A binder for this site on a response regulator from an uncultured Jannaschia species has to cover a patch of nonpolar helical side chains while also accommodating the charged, aromatic and proline residues around it. The starting design is a helical minibinder of 94 residues. All structures and effects on binding described here are computed, and none is measured.

Target sequence: MVSLRPLEGKRVLLAEDETLVALFLARFLGKQGAEVLTIASLEQGRKLDVDTFDHAVLDVCLDDGEVYPLARRLEQAGVPIVFHTGYGDTLRELRTFADAVILTKPAHGAAILAAIQSQAVDVLDVAEAGSS

Starting binder sequence: MNDFEEIIKLQRQIISELKSGSDEEFIEENLKEFLEYLKKIKDREEEIEFIYKIIKDIYIIFKELEDEDEDFREKIYKLIIKKLEELIKKLENQ

The two are predicted to dock like this:
């Protein structure tokens, strides 16, 4: 029984090249009401219209390189970013994304949801987001 | 037994348990023990650190499978097996 769908009506980009993790996280976020688009590569990301997403969850390392070019497009589009990064990844570039949330792998789906919710700024939902 | 040989052995054990339909609590316990073993390895090579991260993902996902339907659980089982086989091959090709 689902009594709350906190991501209902939200479109989430998930960039994750590990099929197991991608499938599980997309399923989890979908149960929260999200429409999830999963990509496994930067090449797939180049084809995206990033303006259509409400949130992004990005692994730092994809098979064809680091996610930063895609992350910059998302940042410029005003899309909040959650980085889902491995231990030992360089934090230098990640820190240049001022409003991004950085989660160390393995992050539970609940932790990713909480990170997304901490980024939600919606005047109608301020009390639920804990903005004050 | 050196650390690579033990890691391969533990992965094969988990694969066998998944394929044979062993009790999920038993498999979860073995994943936890495998993860604890990996955490204790000193001077971890990049490949062992990579495997540690993957096994940690598998452990977390496996714990949450209890709440999923049978079709999704079966799909996850197949993906875990495939991933473990890939990791074994990577170690054997070093």
């Amino acid at each position: 029984m689902v009594s709350l769908r906190p991501l209902e009506g939200k479109r989430v980009l998930l960039a994750e090249d590990e099929t197991l993790v991608a499938l599980f996280l997309a399923r989890f976020l979908g149960k929260q009401g999200a429409e999830v688009l999963t990509i496994a590569s930067l090449e797939q990301g180049r084809k995206l219209d990033v303006d259509t997403f409400d949130h992004a969850v990005l692994d730092v390392c994809l098979d064809d390189g680091e996610v930063y070019p895609l992350a910059r497009r998302l940042e410029q589009a005003g899309v909040p970013i959650v980085f889902h990064t491995g231990y030992g990844d360089t934090l230098r570039e990640l820190r240049t994304f001022a409003d991004a949330v950085i989660l160390t792998k393995p992050a539970h789906g609940a932790a990713i949801l909480a990170a997304i919710q901490s980024q939600a700024v919606d005047v109608l939902d301020v009390a639920e987001a804990g903005s004050s | 037994m050196n650390d690579f040989e033990e890691i391969i052995k533990l992965q094969r054990q988990i694969i066998s348990e998944l394929k044979s339909g062993s009790d999920e609590e038993f498999i979860e316990e073995n994943l936890k023990e495998f993860l604890e073993y990996l955490k204790k390895i000193k001077d971890r090579e990049e490949e062992i650190e990579f495997i540690y991260k993957i096994i940690k993902d598998i452990y977390i996902i496996f714990k949450e499978l209890e709440d999923e339907d049978e079709d999704f659980r079966e799909k996850i089982y197949k993906l875990i097996i495939k991933k473990l086989e890939e990791l074994i091959k990577k170690l054997e090709n070093q």

Binder helices 3 and 4 meet target Leu20, Val21, Leu23 and Phe24, and the loop between them faces target Arg27 and Lys31. Helix 3 also reaches target Tyr87, Pro106 and His108, while helix 4 reaches target Glu18. Edits are always in the binder. Each design is built from and compared with the reference, the best design so far.

## Design 1

The Glu49Val, Ile61Leu, Glu68Asn variant is predicted to bind the target much worse. In the reference, Ile61 rests on target Leu20, Val21 and Phe24, Glu68 forms salt bridges with target Arg27 and Lys31, and Glu49 grazes target Tyr87. The variant has no reliable pose. Lost charge or altered branching at the nonpolar patch could be responsible.

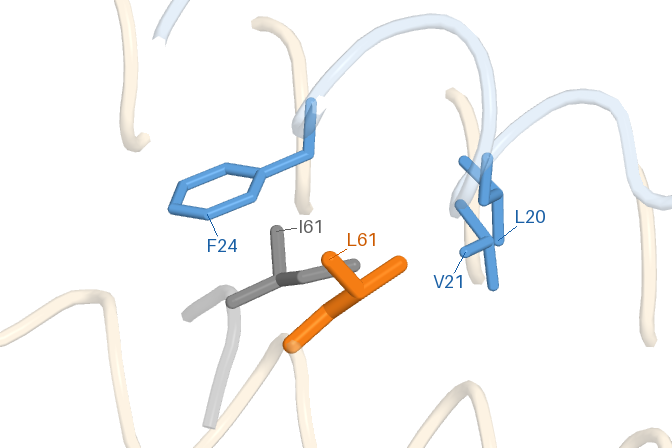
Ile61Leu beside target Leu20, Val21 and Phe24, with the old side chain gray, the new one orange and target residues blue. These views use one predicted model apiece and draw its polar contacts as dashes; some don't hold up in repeat predictions, and the text doesn't count them.

## Design 2

For Glu64Tyr, Glu68Gln and Ile76Val, the computed verdict is strongly destabilizing for binding. No dependable placement emerges. The edits replace the helix 3 glutamate that hydrogen-bonds to target His108, neutralize the partner of target Arg27 and Lys31, and shorten a helix 4 side chain lying on target Leu20. Their effects cannot be separated.

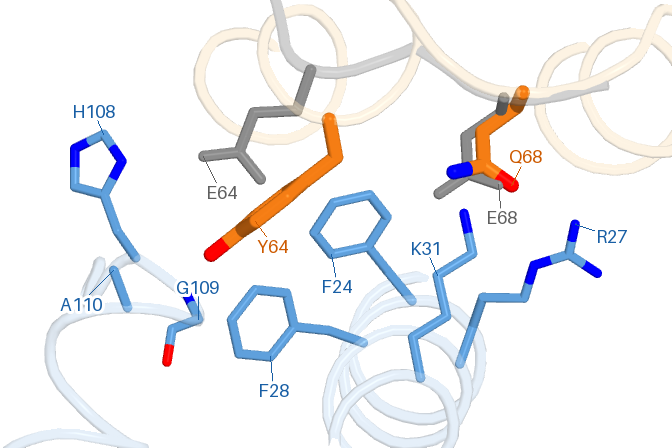
Glu64Tyr and Glu68Gln, laid onto the earlier pose, near target Phe24, Arg27, Lys31 and His108.

## Design 3

Once Ser16Lys, Lys53Gln, Asp57Ser and Ile76Met are made, the predicted interaction is greatly strengthened. Ile76 touches only target Leu20, whereas the longer, flexible methionine also reaches Leu23 and Phe24, a plausible source of the gain. Gln53 stays against target Tyr87 without the former backbone hydrogen bond. Ser57 gives up target Val21 and skims Pro106, and Lys16 makes no lasting contact. All four edits enter the reference.

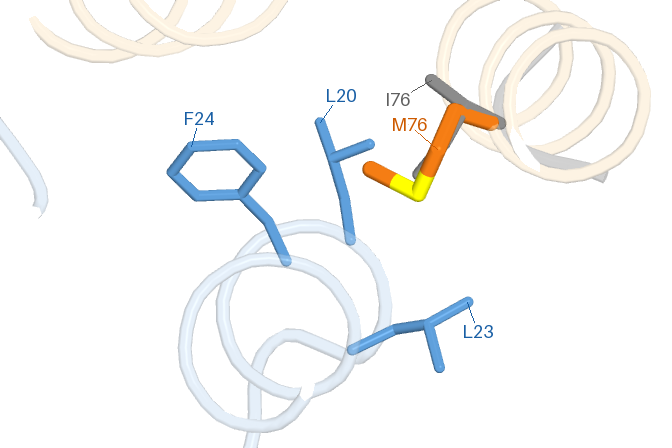
Ile76Met with target Leu20, Leu23 and Phe24.

## Design 4

The modelled outcome of Lys39Glu, Ile60Tyr and Asp69Pro is a less stable complex. Tyr60 keeps the isoleucine's contacts with target Pro106 and His108, and position 39 lies outside the interface. Proline in the binder loop forfeits the salt bridge to target Arg27, which may outweigh new packing between binder Lys83 and target Glu18.

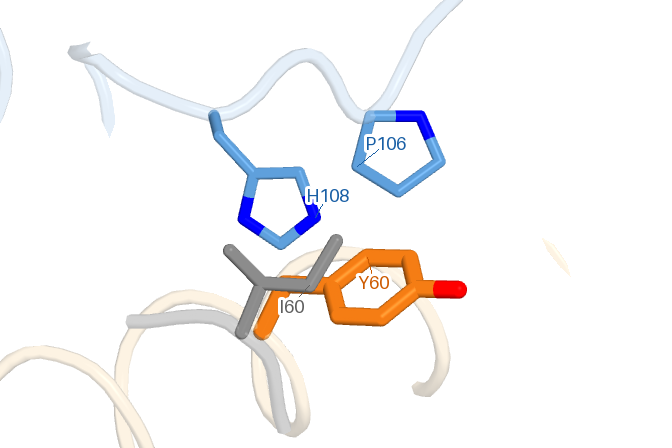
Ile60Tyr with target Pro106 and His108.

## Design 5

With Glu29Lys, Ser57Asn, Asp69Pro and Lys83Ile, predicted affinity falls sharply. Asn57 sits more fully on target Pro106, and Ile83 finds target Leu20, while position 29 has no steady contact. However, the salt bridges from Asp69 to target Arg27 and from Lys83 to target Glu18 both disappear. The added packing apparently cannot replace them.

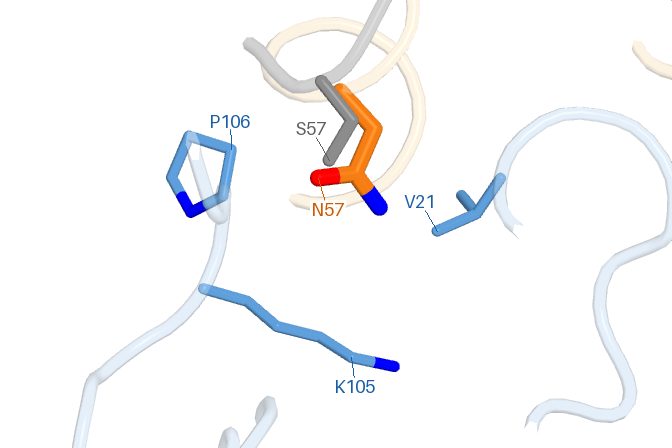
Ser57Asn with target Val21, Lys105 and Pro106.

## Design 6

Per the model, Ser57Asp, Ile60Val, Asp69Pro and Glu86Lys lower affinity. Asp57 gains packing on target Val21 and Pro106 and a hydrogen bond to the Ala107 backbone. Val60 keeps the same partners, and Lys86 makes no steady contact. Yet binder Glu64 loses its hydrogen bond to target His108, and Pro69 again cannot pair with target Arg27. That recurring loss suggests Asp69 matters, although its edit never appears alone.

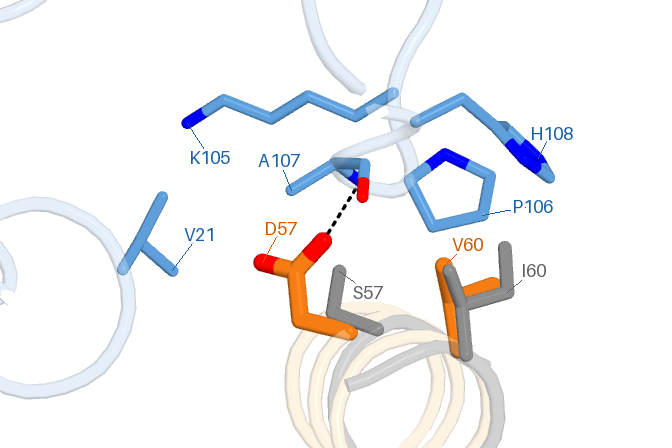
Ile60Val and Ser57Asp with target Val21, Pro106, Ala107 and His108.

## Design 7

The Glu49Lys, Met76Tyr, Lys83Arg variant is expected to bind worse. Lys49 remains on target Tyr87, and Arg83 preserves the salt bridge to target Glu18 while adding packing on Glu18 and Leu20. Tyr76 hydrogen-bonds to the target Leu20 backbone but loses Leu23. Binder Phe72 also leaves Leu23, and binder Leu79 and Ile80 leave Leu20, so the rigid ring may prevent its neighbors from settling.

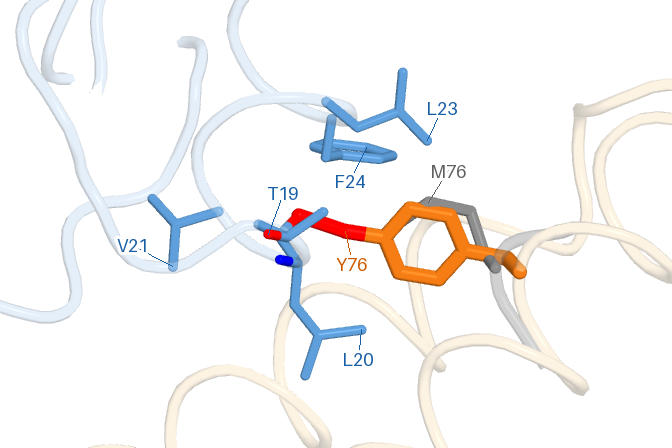
Met76Tyr with target Leu20, Leu23 and Phe24.

## Design 8

Ile60Tyr, Glu68Asp and Phe72Met are predicted to be strongly destabilizing for binding. The model cannot place this binder with confidence. Aspartate retains the charge of Glu68 but may be too short for target Arg27 and Lys31. Methionine removes the helix 4 ring that covers target Leu23 and Arg27, while tyrosine adds bulk where Ile60 meets target Pro106 and His108.

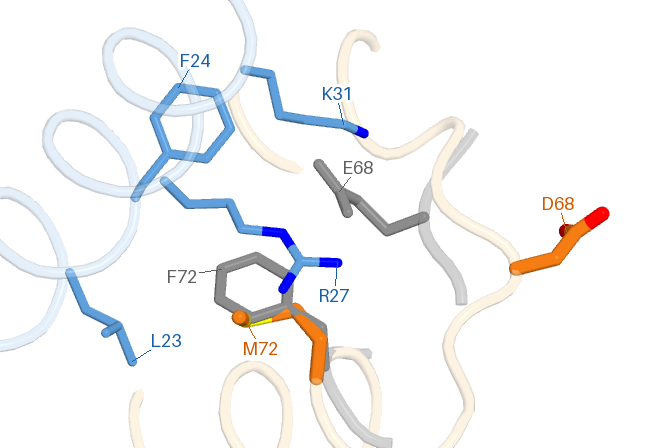
Phe72Met and Glu68Asp, laid onto the earlier pose, near target Leu23, Phe24, Arg27 and Lys31.

## Design 9

Once Phe26Lys, Ile54Lys and Lys56Gln are made, the modelled interaction is strengthened. Position 54 on helix 3, previously without steady contact, now forms a salt bridge with target Glu18. Gln56 keeps the packing on target Pro106, and Lys26 stays clear of the interface. The new charge pair may help, but it is not isolated. All three edits are carried forward.

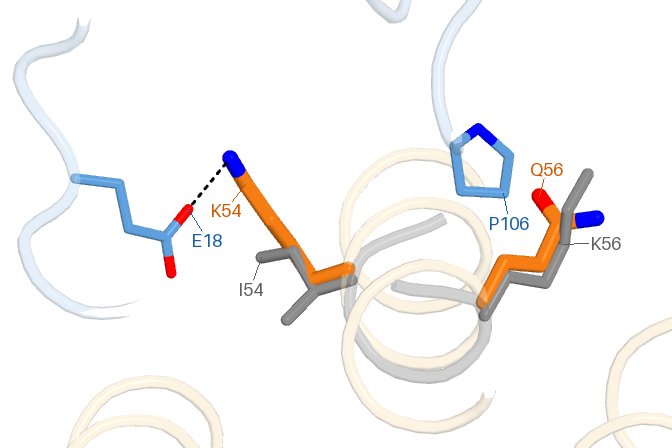
Lys56Gln and Ile54Lys with target Glu18 and Pro106.

## Design 10

The computed outcome of Glu46Tyr, Glu49Leu, Asp69Asn and Leu79Phe is a much less stable complex. Tyr46 brushes target Tyr87, and Leu49 stays against it. Neutral Asn69 loses the salt bridge to target Arg27, while Phe79 exchanges target Thr19 for Glu18 and keeps Leu20. Binder Ile58 takes over target Leu20 and Val21 from Ile61, and binder Glu64 leaves target Phe24, suggesting that helix 3 sits differently.

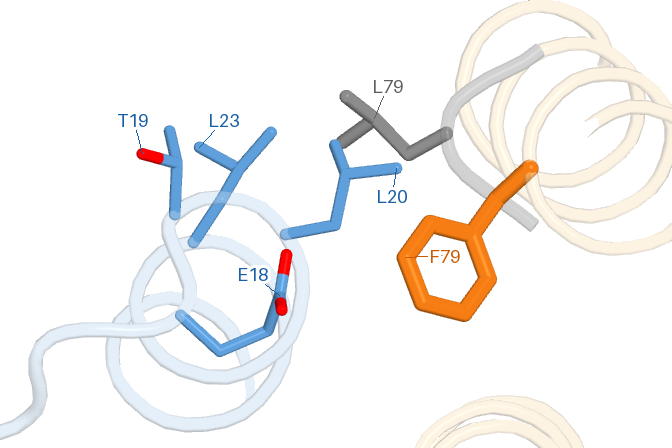
Leu79Phe with target Glu18, Thr19, Leu20 and Leu23.

## Design 11

With Ile60Leu, Glu68Asp and Lys75Leu, expected affinity falls steeply. Leu60 retains target Pro106 and His108, but Asp68 no longer pairs with target Arg27 or Lys31, and Leu75 loses the lysine's contact with target Leu23. The pose shifts, with binder Ile58 again replacing Ile61 on target Leu20 and Val21. Reach, as well as charge, appears to matter at position 68.

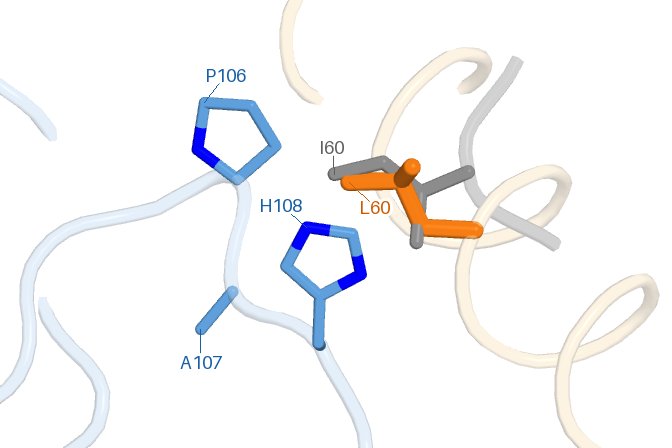
Ile60Leu with target Pro106, Ala107 and His108.

## Design 12

Per the model, Phe34Leu, Ile55Ser and Ile60Leu boost affinity. Positions 34 and 55 make no steady target contact before or after. Leu60, which branches farther from the backbone than isoleucine, adds target Ala107 to Pro106 and His108. Its presence here suggests that the other edits caused the loss in design 11, though indirect help from Leu34 or Ser55 remains possible. This design becomes the reference.

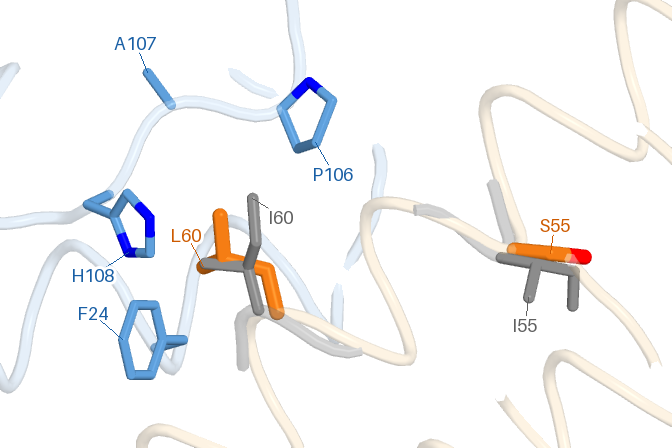
Ile60Leu and Ile55Ser with target Phe24, Pro106, Ala107 and His108.

## Design 13

The Asp69Tyr, Met76Ile, Leu79Thr variant is predicted to bind much worse. Its position on the target is unresolved. The edits remove the aspartate paired with target Arg27, undo the methionine spanning target Leu20, Leu23 and Phe24, and place a small polar residue where Leu79 covers target Thr19, Leu20 and Leu23. Both charge pairing and nonpolar coverage probably suffer.

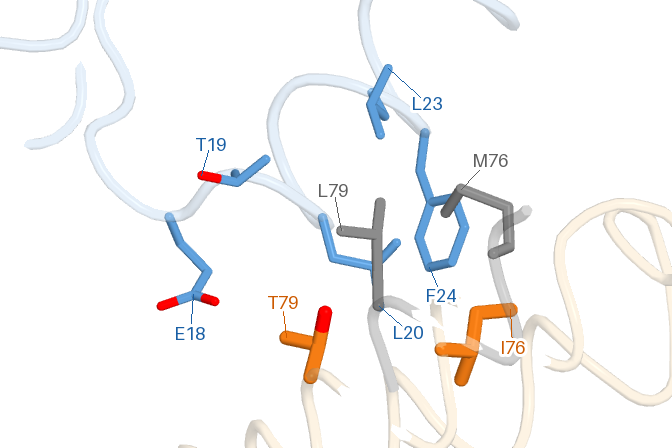
Met76Ile and Leu79Thr with target Thr19, Leu20, Leu23 and Phe24.

## Design 14

For Gln56Leu, Leu60Lys and Phe72Leu, the modelled verdict is strongly destabilizing for binding. No credible pose results. Lysine introduces charge where Leu60 nestles against target Pro106, Ala107 and His108, and Leu72 offers less surface than the ring lying on target Leu23 and Arg27. Either could be costly, as could changing Gln56 beside target Pro106.

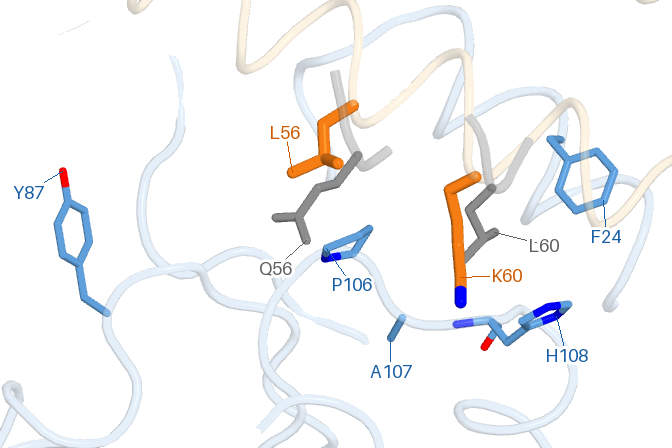
Leu60Lys and Gln56Leu with target Pro106, Ala107 and His108.

## Design 15

Once Glu49Tyr, Ser57Phe, Ile61Phe and Ile80Trp are made, the predicted interaction is severely undermined. Tyr49 packs on target Tyr87, Phe57 spreads across target Val21, His84, Lys105 and Pro106, and Trp80 stays on target Leu20. However, Phe61 loses Leu20, and binder Lys75 and Met76 both leave target Leu23. The added rings may prop the binder away from the central patch.

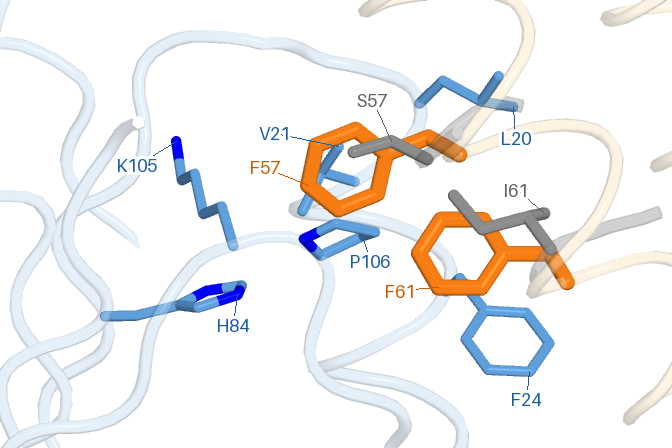
Ile61Phe and Ser57Phe with target Leu20, Val21, Phe24, His84, Lys105 and Pro106.

## Design 16

The expected outcome of Leu60Asp, Ile61Met and Lys83Ile is a greatly destabilized complex. Asp60 keeps only target His108, Met61 trades target Leu20 and Val21 for His108, and Ile83 meets target Pro106 in place of Glu18. The binder shifts, and its Glu64 loses both target Phe24 and the hydrogen bond to His108. New contacts from binder Phe50 and Lys54 apparently do not compensate.

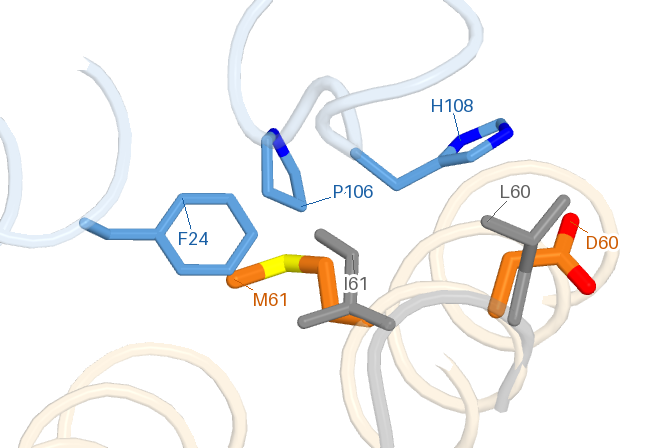
Ile61Met and Leu60Asp, with the old binder laid onto the new pose, near target Phe24, Pro106 and His108.

## What the predictions favor

Design 12 is the best overall, with a confidently modelled interface and much better predicted binding than the start. It carries Ser16Lys, Phe26Lys, Phe34Leu, Lys53Gln, Ile54Lys, Ile55Ser, Lys56Gln, Asp57Ser, Ile60Leu and Ile76Met.

Final binder sequence: MNDFEEIIKLQRQIIKELKSGSDEEKIEENLKELLEYLKKIKDREEEIEFIYQKSQSIYLIFKELEDEDEDFREKMYKLIIKKLEELIKKLENQ

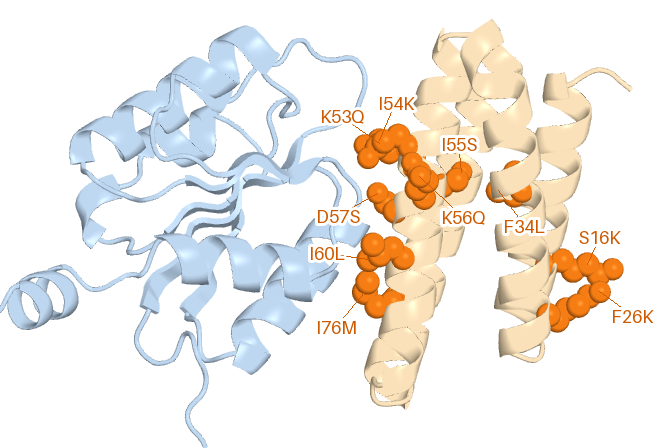
The final complex, with the target pale blue, the binder pale orange and side chains that differ from the start as orange spheres.

In this model, binder Lys54 lies near the like-charged target Lys105 and no longer pairs with Glu18, so that salt bridge is uncertain. Binder Glu86 also sits close to target Glu18. Because edits always come in groups, each preference below is an inference.

The predictions favor aliphatic side chains over target Leu20, Val21, Leu23 and Phe24, supplied by binder Ile61, Met76, Leu79 and Ile80, with the ring of Phe72 and the long chain of Lys75 on Leu23. At the target loop from Pro106 to His108, they favor leucine at binder position 60 and a hydrogen bond from Glu64. Around the rim, they favor complementary charges: binder Glu68 and Asp69 for target Arg27 and Lys31, and binder Lys83 for target Glu18. Changes to avoid are neutralizing the loop acids, shortening Glu68, placing charge at position 60, removing the ring at 72, and crowding positions 60, 61 or 76 with aromatic side chains.